Student: The binder covers a target surface of strands, loops and a helix, mixing hydrophobic and charged side chains. The target is a PRC-barrel domain-containing protein from Clostridia, possibly one domain of it.

The target sequence: MIKASDLRDKEVIDINTGEKLGNIIDIDVNLEEGKIEGIILPKETGFFRFFSKEAEIYLPWAAIKKIGSDVILVDFRSANGSV

The starting 94-residue minibinder: SFYEALFELYDDFIKGVEDKPKKLAKFVQNQIKILIVLIDEDIPEAKKLFKELLEKYSSQPEVAEAILEKLSESDNPVVKELKKYFEKLVKENN

Predicted starting complex, target first:
Amino acid sequence: MIKASDLRDKEVIDINTGEKLGNIIDIDVNLEEGKIEGIILPKETGFFRFFSKEAEIYLPWAAIKKIGSDVILVDFRSANGSV
Amino acid sequence: SFYEALFELYDDFIKGVEDKPKKLAKFVQNQIKILIVLIDEDIPEAKKLFKELLEKYSSQPEVAEAILEKLSESDNPVVKELKKYFEKLVKENN
């Protein structure tokens, strides 16, 4: 079940490293089939953010392993797009 | 419904970019796409929600131009009617 405010307000965490990937900033949607194909996360930041214009992280929906109350757990390294 | 939830999710994303007209226009265009799907499916509440969205952005030229672009892509007579309505709103607010 999708709750609009619940997804954006949750912090995305990689289960492999424990690293915070940020919050969902956009979603990839298939309107014809009525489904979400993936989520879009902000690029990792730091000194090189100045050079990484509009480089966002795409994760297929299958990479999401658990949607909790405050966090979304994803498998960032093993995301292979398998449905 | 899925489309209602998706529309609300874009509303939430918009809160983060209200001062960034290009990003705002992108999210609003996605909301317009959803509303066109709902009009194509004859969802009765869609026209009212559509008009409310159009009224909200009629005074913001960058967003209004993006909306008009998306409205022009549909052949649906109801969407064409909404486009004419929006053109009047934009004219009245500028």

Tutor: None of these binders has been made or tested, so structures and binding effects alike are predictions. Each design edits the best design so far.

Student: In the binder, E8 on helix 1 has no steady partner, and F27 on helix 2 rests against target D26. How does binding shift, if at all, with E8L/F27I?

Tutor: It shifts downward in the prediction. No reliable placement emerges, so contacts cannot explain why.

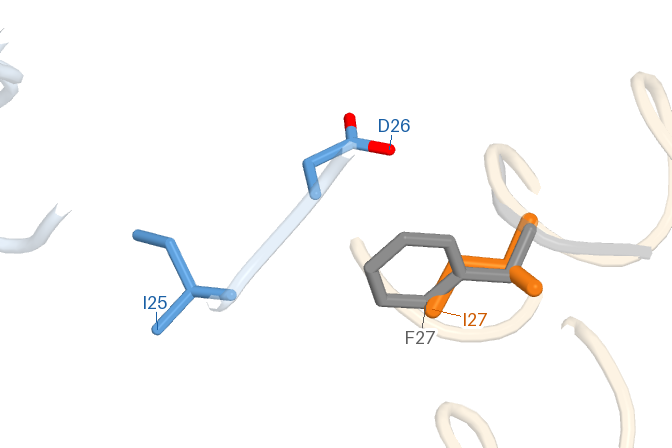
F27I is overlaid on the earlier pose near target I25 and D26, with the old side chain gray, the new orange and target residues blue. Only one of the repeated predictions is pictured each time, with dashes for its possible hydrogen bonds; only those that persist from model to model count as bonds in the text.

Student: On helix 1, L6 touches target I27 and V29, A5 grazes target A4, and Y10 grazes target D26, I27 and V29. What does A5D/L6A/Y10I do to complex formation?

Tutor: It is predicted to be disfavoured. The pose is uncertain, though shrinking two side chains may leave the hydrophobic strand poorly covered.

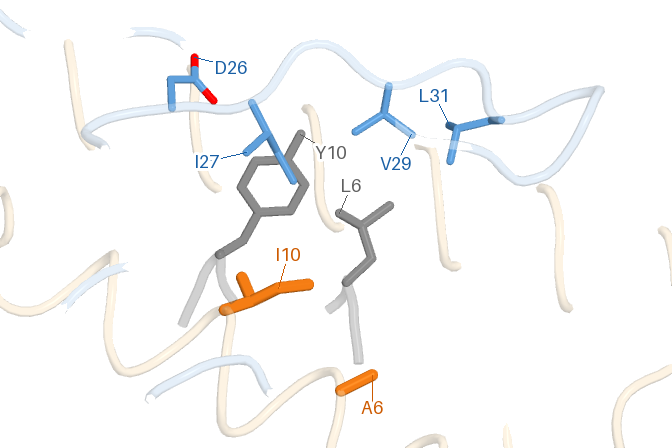
L6A and Y10I are overlaid on the earlier pose near target I27 and V29.

Student: F2, in the opening loop, touches target G34, K35 and I36. D12 pairs with target R8, and F13 covers that arginine and target I24 through I27. Would F2S/D12G/F13Y raise or lower binding?

Tutor: Lower it, the prediction says, with no dependable pose. Glycine removes a salt bridge and may loosen helix 1, but its effect is not isolated.

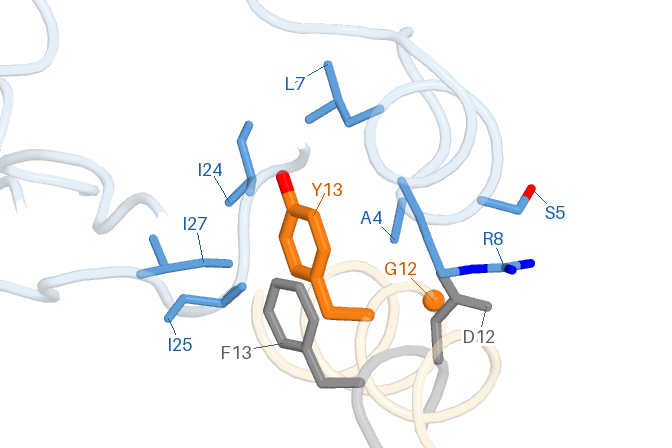
F13Y and D12G are shown with target R8, I24, I25 and I27.

Student: Y3 hydrogen-bonds to the backbone of target L31, between F2 on target G34 through I36 and L6 on target I27 and V29. Should I expect F2A/Y3N/L6V to boost binding?

Tutor: No, expect a decline. The new contacts are unresolved, but all three side chains shrink, plausibly burying less surface.

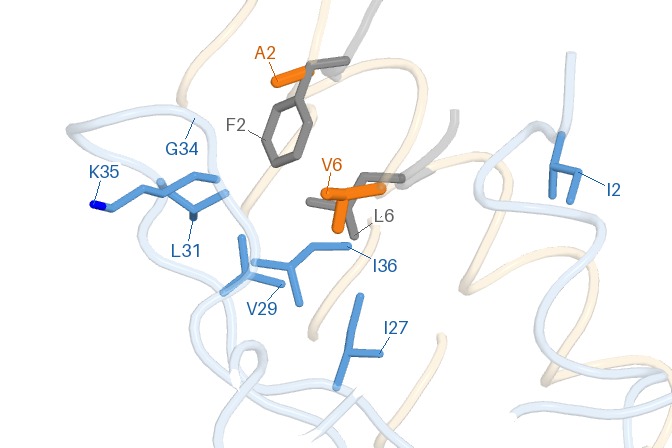
L6V and F2A are shown with target I27, V29 and I36.

Student: F2 lies against target G34 through I36, and I34 on helix 2 brushes target L31. Up, down or flat for F2R/I34R?

Tutor: Down, as modelled, without a settled pose. Arginines may be unwelcome beside the target's positive K35 and nonpolar L31.

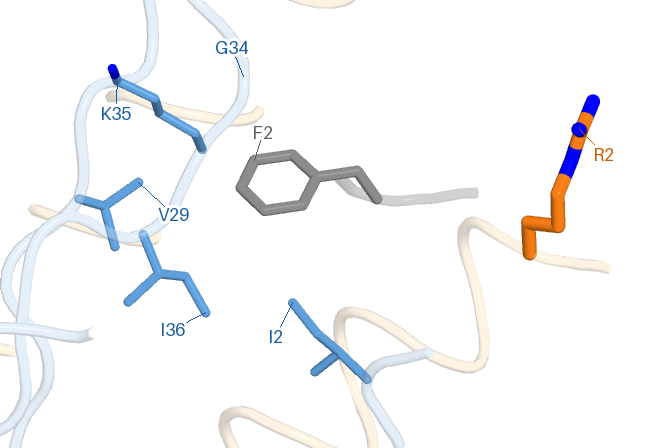
F2R is overlaid on the earlier pose near target G34, K35 and I36.

Student: L6 contacts target I27 and V29, while N30 on helix 2 has no steady partner. Is L6A/N30K tighter, looser or the same?

Tutor: Predicted tighter, making it the best design so far. A6 has no lasting contact, but K30 forms a salt bridge with target D26. Binder Y10 settles against target V29, and D12 against target A4. The charge pair may outweigh the lost leucine packing, though neither edit is isolated.

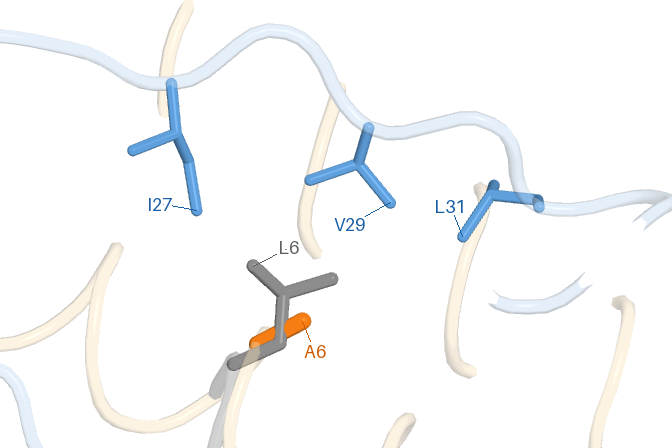
L6A is shown with target I27, V29 and L31.

Student: With L6A/N30K carried forward, Y10 touches target I27 and V29 and hydrogen-bonds to the I27 backbone. F13 covers target I24 through I27. How does binding shift with Y10K/F13M?

Tutor: Sharply downward in the prediction. No pose is trustworthy, but losing both rings probably strips cover from the strand.

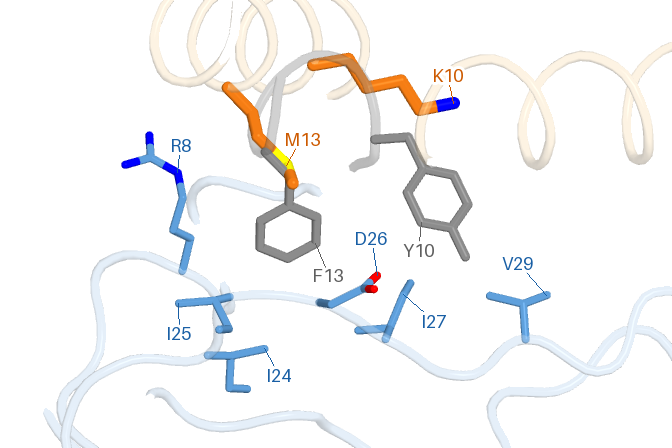
F13M and Y10K are overlaid on the earlier pose near target I24, I27 and V29.

Student: F2 now meets target V29, G34 and K35, while K33 and I34 lean on target L31. What is the forecast for F2L/K33E/I34Y?

Tutor: Complex formation is predicted to be strongly disfavoured, with placement unclear. One possibility is repulsion between the new glutamate and target E32 and E33.

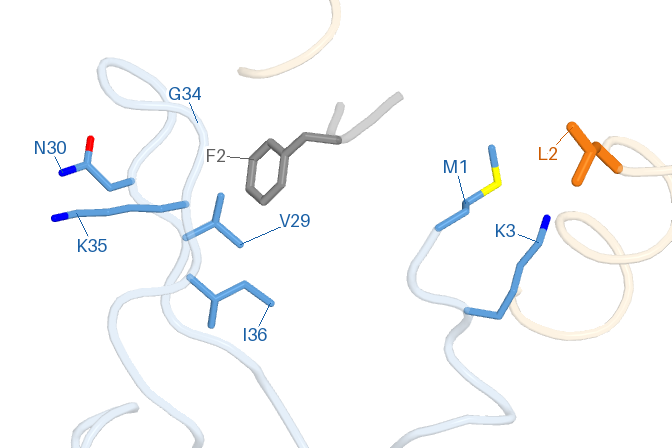
F2L is overlaid on the earlier pose near target V29, G34 and K35.

Student: E8 skims target K3 and A4, and L9 nestles among target K3, A4, L7 and I27. Would E8P/L9A raise or lower binding?

Tutor: It is expected to lower it greatly, and the pose is unresolved. Proline may disrupt helix 1, while alanine would fill less of the hydrophobic patch.

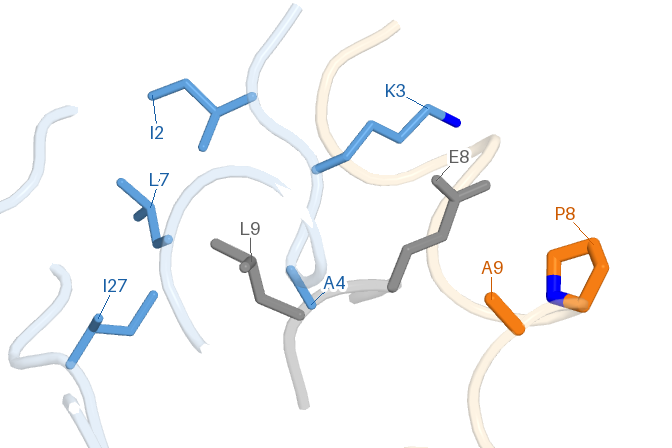
L9A and E8P are overlaid on the earlier pose near target A4, L7 and I27.

Student: With L9 in that patch and I34 against target L31, should I expect a boost from L9E/I34L?

Tutor: No, expect a steep decline. There are no reliable contacts to inspect, but burying a charge beside target L7 and I27 could be costly.

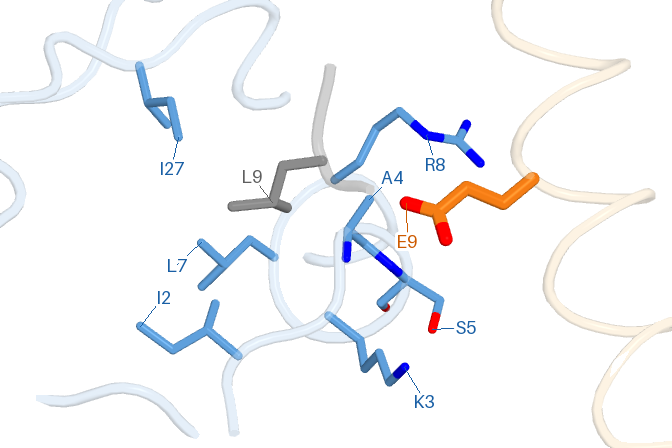
L9E is overlaid on the earlier pose near target A4, L7 and I27.

Student: F2 touches target V29, G34 and K35, and F13 spans target I24 through I27. Up, down or flat for F2Y/F13G?

Tutor: Far down, as computed, with no clear placement. Glycine would remove the ring over the strand and could destabilize the helix.

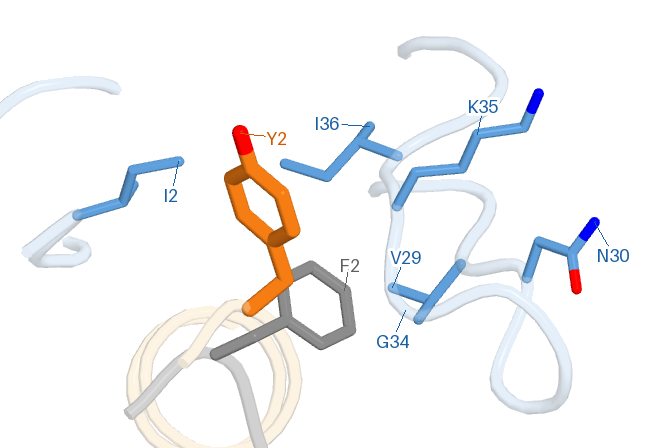
F2Y is overlaid on the earlier pose near target V29, G34 and K35.

Student: On helix 2, F27 rests on target D26 and V37 just reaches target L31. What is the verdict on F27Y/V37L?

Tutor: Predicted looser. Both side chains grow, but without a dependable pose, crowding is only a guess.

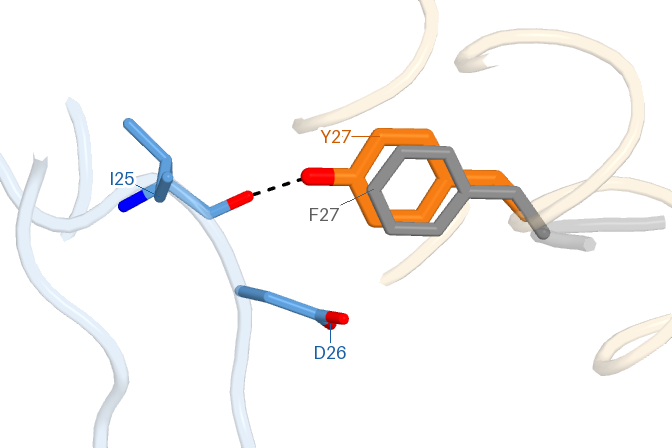
F27Y is shown with target I25 and D26.

Student: L9 contacts target K3, A4, L7 and I27, and Y10 contacts target I27 and V29. How does binding shift with L9Q/Y10E?

Tutor: The predicted shift is steeply downward. The arrangement is uncertain, though polar side chains probably suit this hydrophobic stretch poorly.

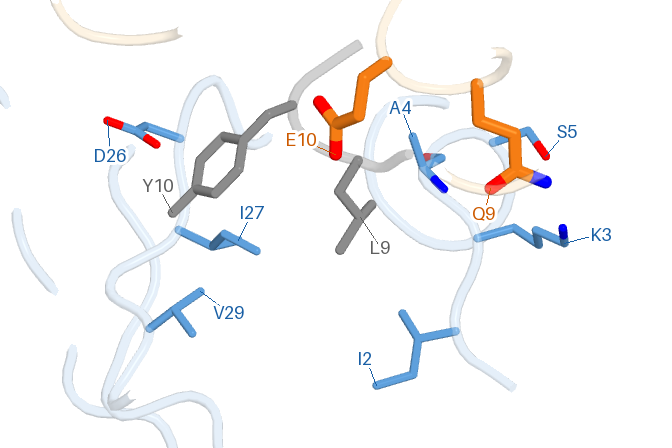
L9Q and Y10E are overlaid on the earlier pose near target A4, I27 and V29.

Student: Y10 has that packing plus its hydrogen bond to target I27, while E69 on helix 4 has no steady target contact. What does Y10F/E69K do to complex formation?

Tutor: It is predicted to be strongly favoured, so both edits join the best design so far. F10 loses the hydrogen bond but still touches target I27 and V29. Binder A5 gains target K3, while D12 leaves target A4. Perhaps the ring is easier to bury without its hydroxyl, though K69 could contribute indirectly.

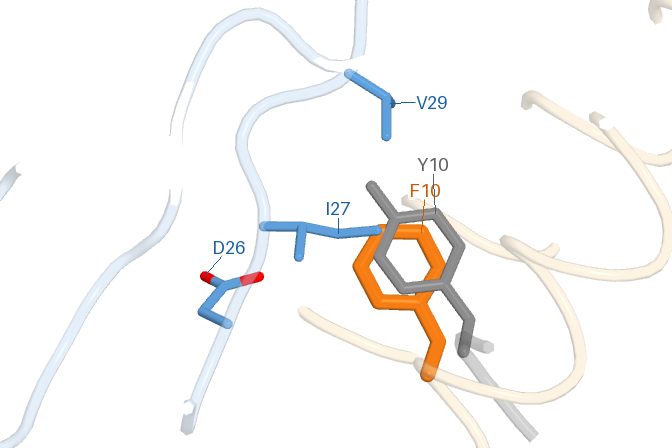
Y10F is shown with target D26, I27 and V29.

Student: F2 now touches target I2, V29 and G34 through I36, and L9 touches target A4, L7 and I27. Would F2Y/L9F raise or lower binding?

Tutor: Lower it considerably, by prediction, leaving no convincing pose. A ring may be too bulky at position 9, but F2Y could also be responsible.

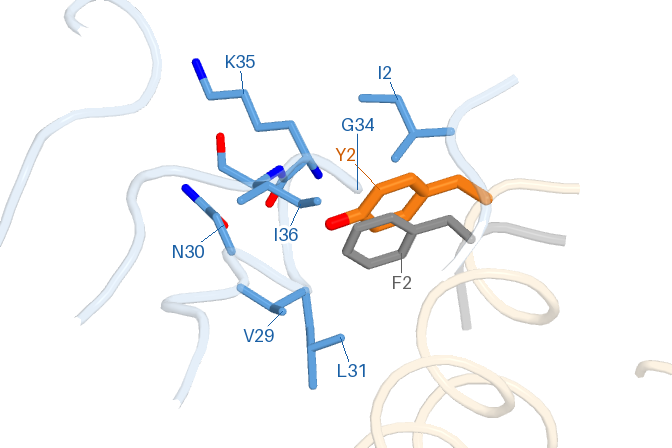
F2Y is shown with target I2, V29, G34 and I36.

Student: F2 has those same partners, K26 on helix 2 currently has no steady one, and F27 touches target D26. Should I expect a boost from F2E/K26R/F27L?

Tutor: Yes, a boost is predicted, and all three are kept. E2 hydrogen-bonds to the backbones of target I2 and I36, lies against K35, and makes a backbone-to-backbone bond with G34. R26 forms salt bridges with target D26 and E56, while L27 still touches D26.

Binder Y3 gains target G34 and A6 gains target I36, while I34 loses target L31. The new polar bonds plausibly help, but no single edit can take credit.

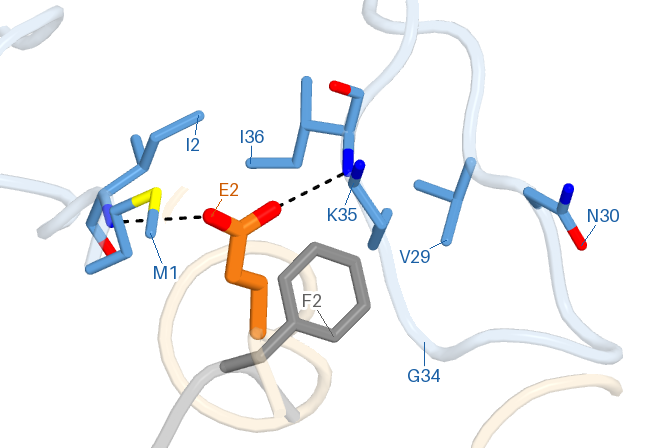
F2E is shown with target I2, G34, K35 and I36.

Student: K33 leans on target L31, which V37 only brushes. Up, down or flat for K33Y/V37M?

Tutor: Far down in the prediction. The contacts are unresolved, though larger side chains may crowd that target loop.

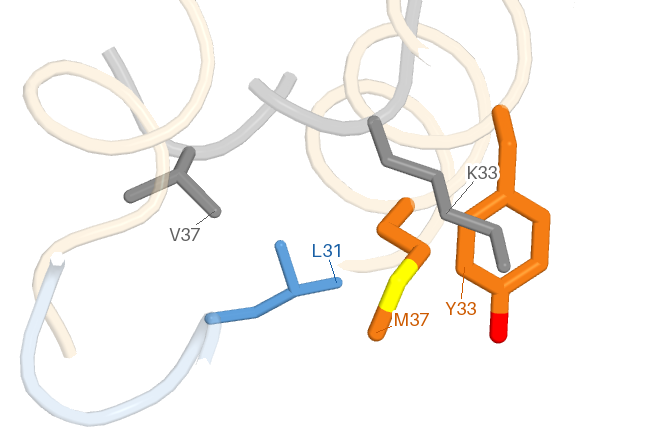
K33Y and V37M are shown with target L31.

Student: Which design is best overall?

Tutor: The one carrying F2E/L6A/Y10F/K26R/F27L/N30K/E69K. It is predicted to bind far better than the start, with a confidently modelled interface.

Its sequence: SEYEAAFELFDDFIKGVEDKPKKLARLVQKQIKILIVLIDEDIPEAKKLFKELLEKYSSQPEVAEAILKKLSESDNPVVKELKKYFEKLVKENN

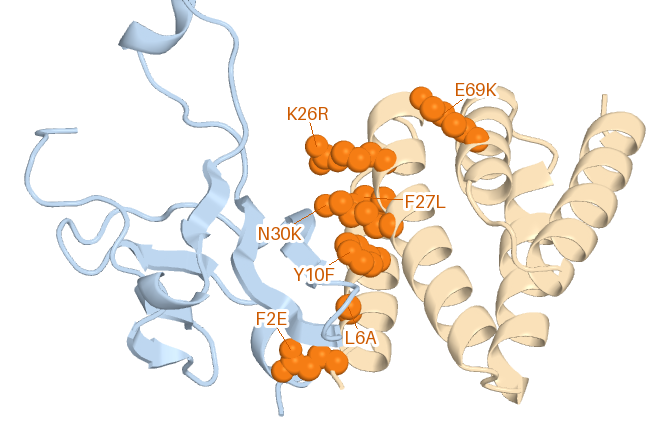
The final complex shows the target in pale blue and the binder in pale orange, with side chains that differ from the start as orange spheres.

Student: So what does this target want from a binder?

Tutor: The predictions favour a hydrophobic centre on helix 1: L9 against target A4, L7 and I27, F10 against target I27 and V29, and F13 across target I24 through I27.

Around it they favour complementary charges, with binder E8 and D12 pairing with target R8, R26 and K30 with target D26, and R26 also with target E56. Binder E2 and Y3 hydrogen-bond to the target backbone, K33 rests on target L31, and alanine suffices at binder position 6.

They disfavour designs that replace binder L9 or F13, remove the ring at position 10, put proline or glycine in helix 1, or add bulk near target L31. Since every design combines edits, these preferences remain inferences.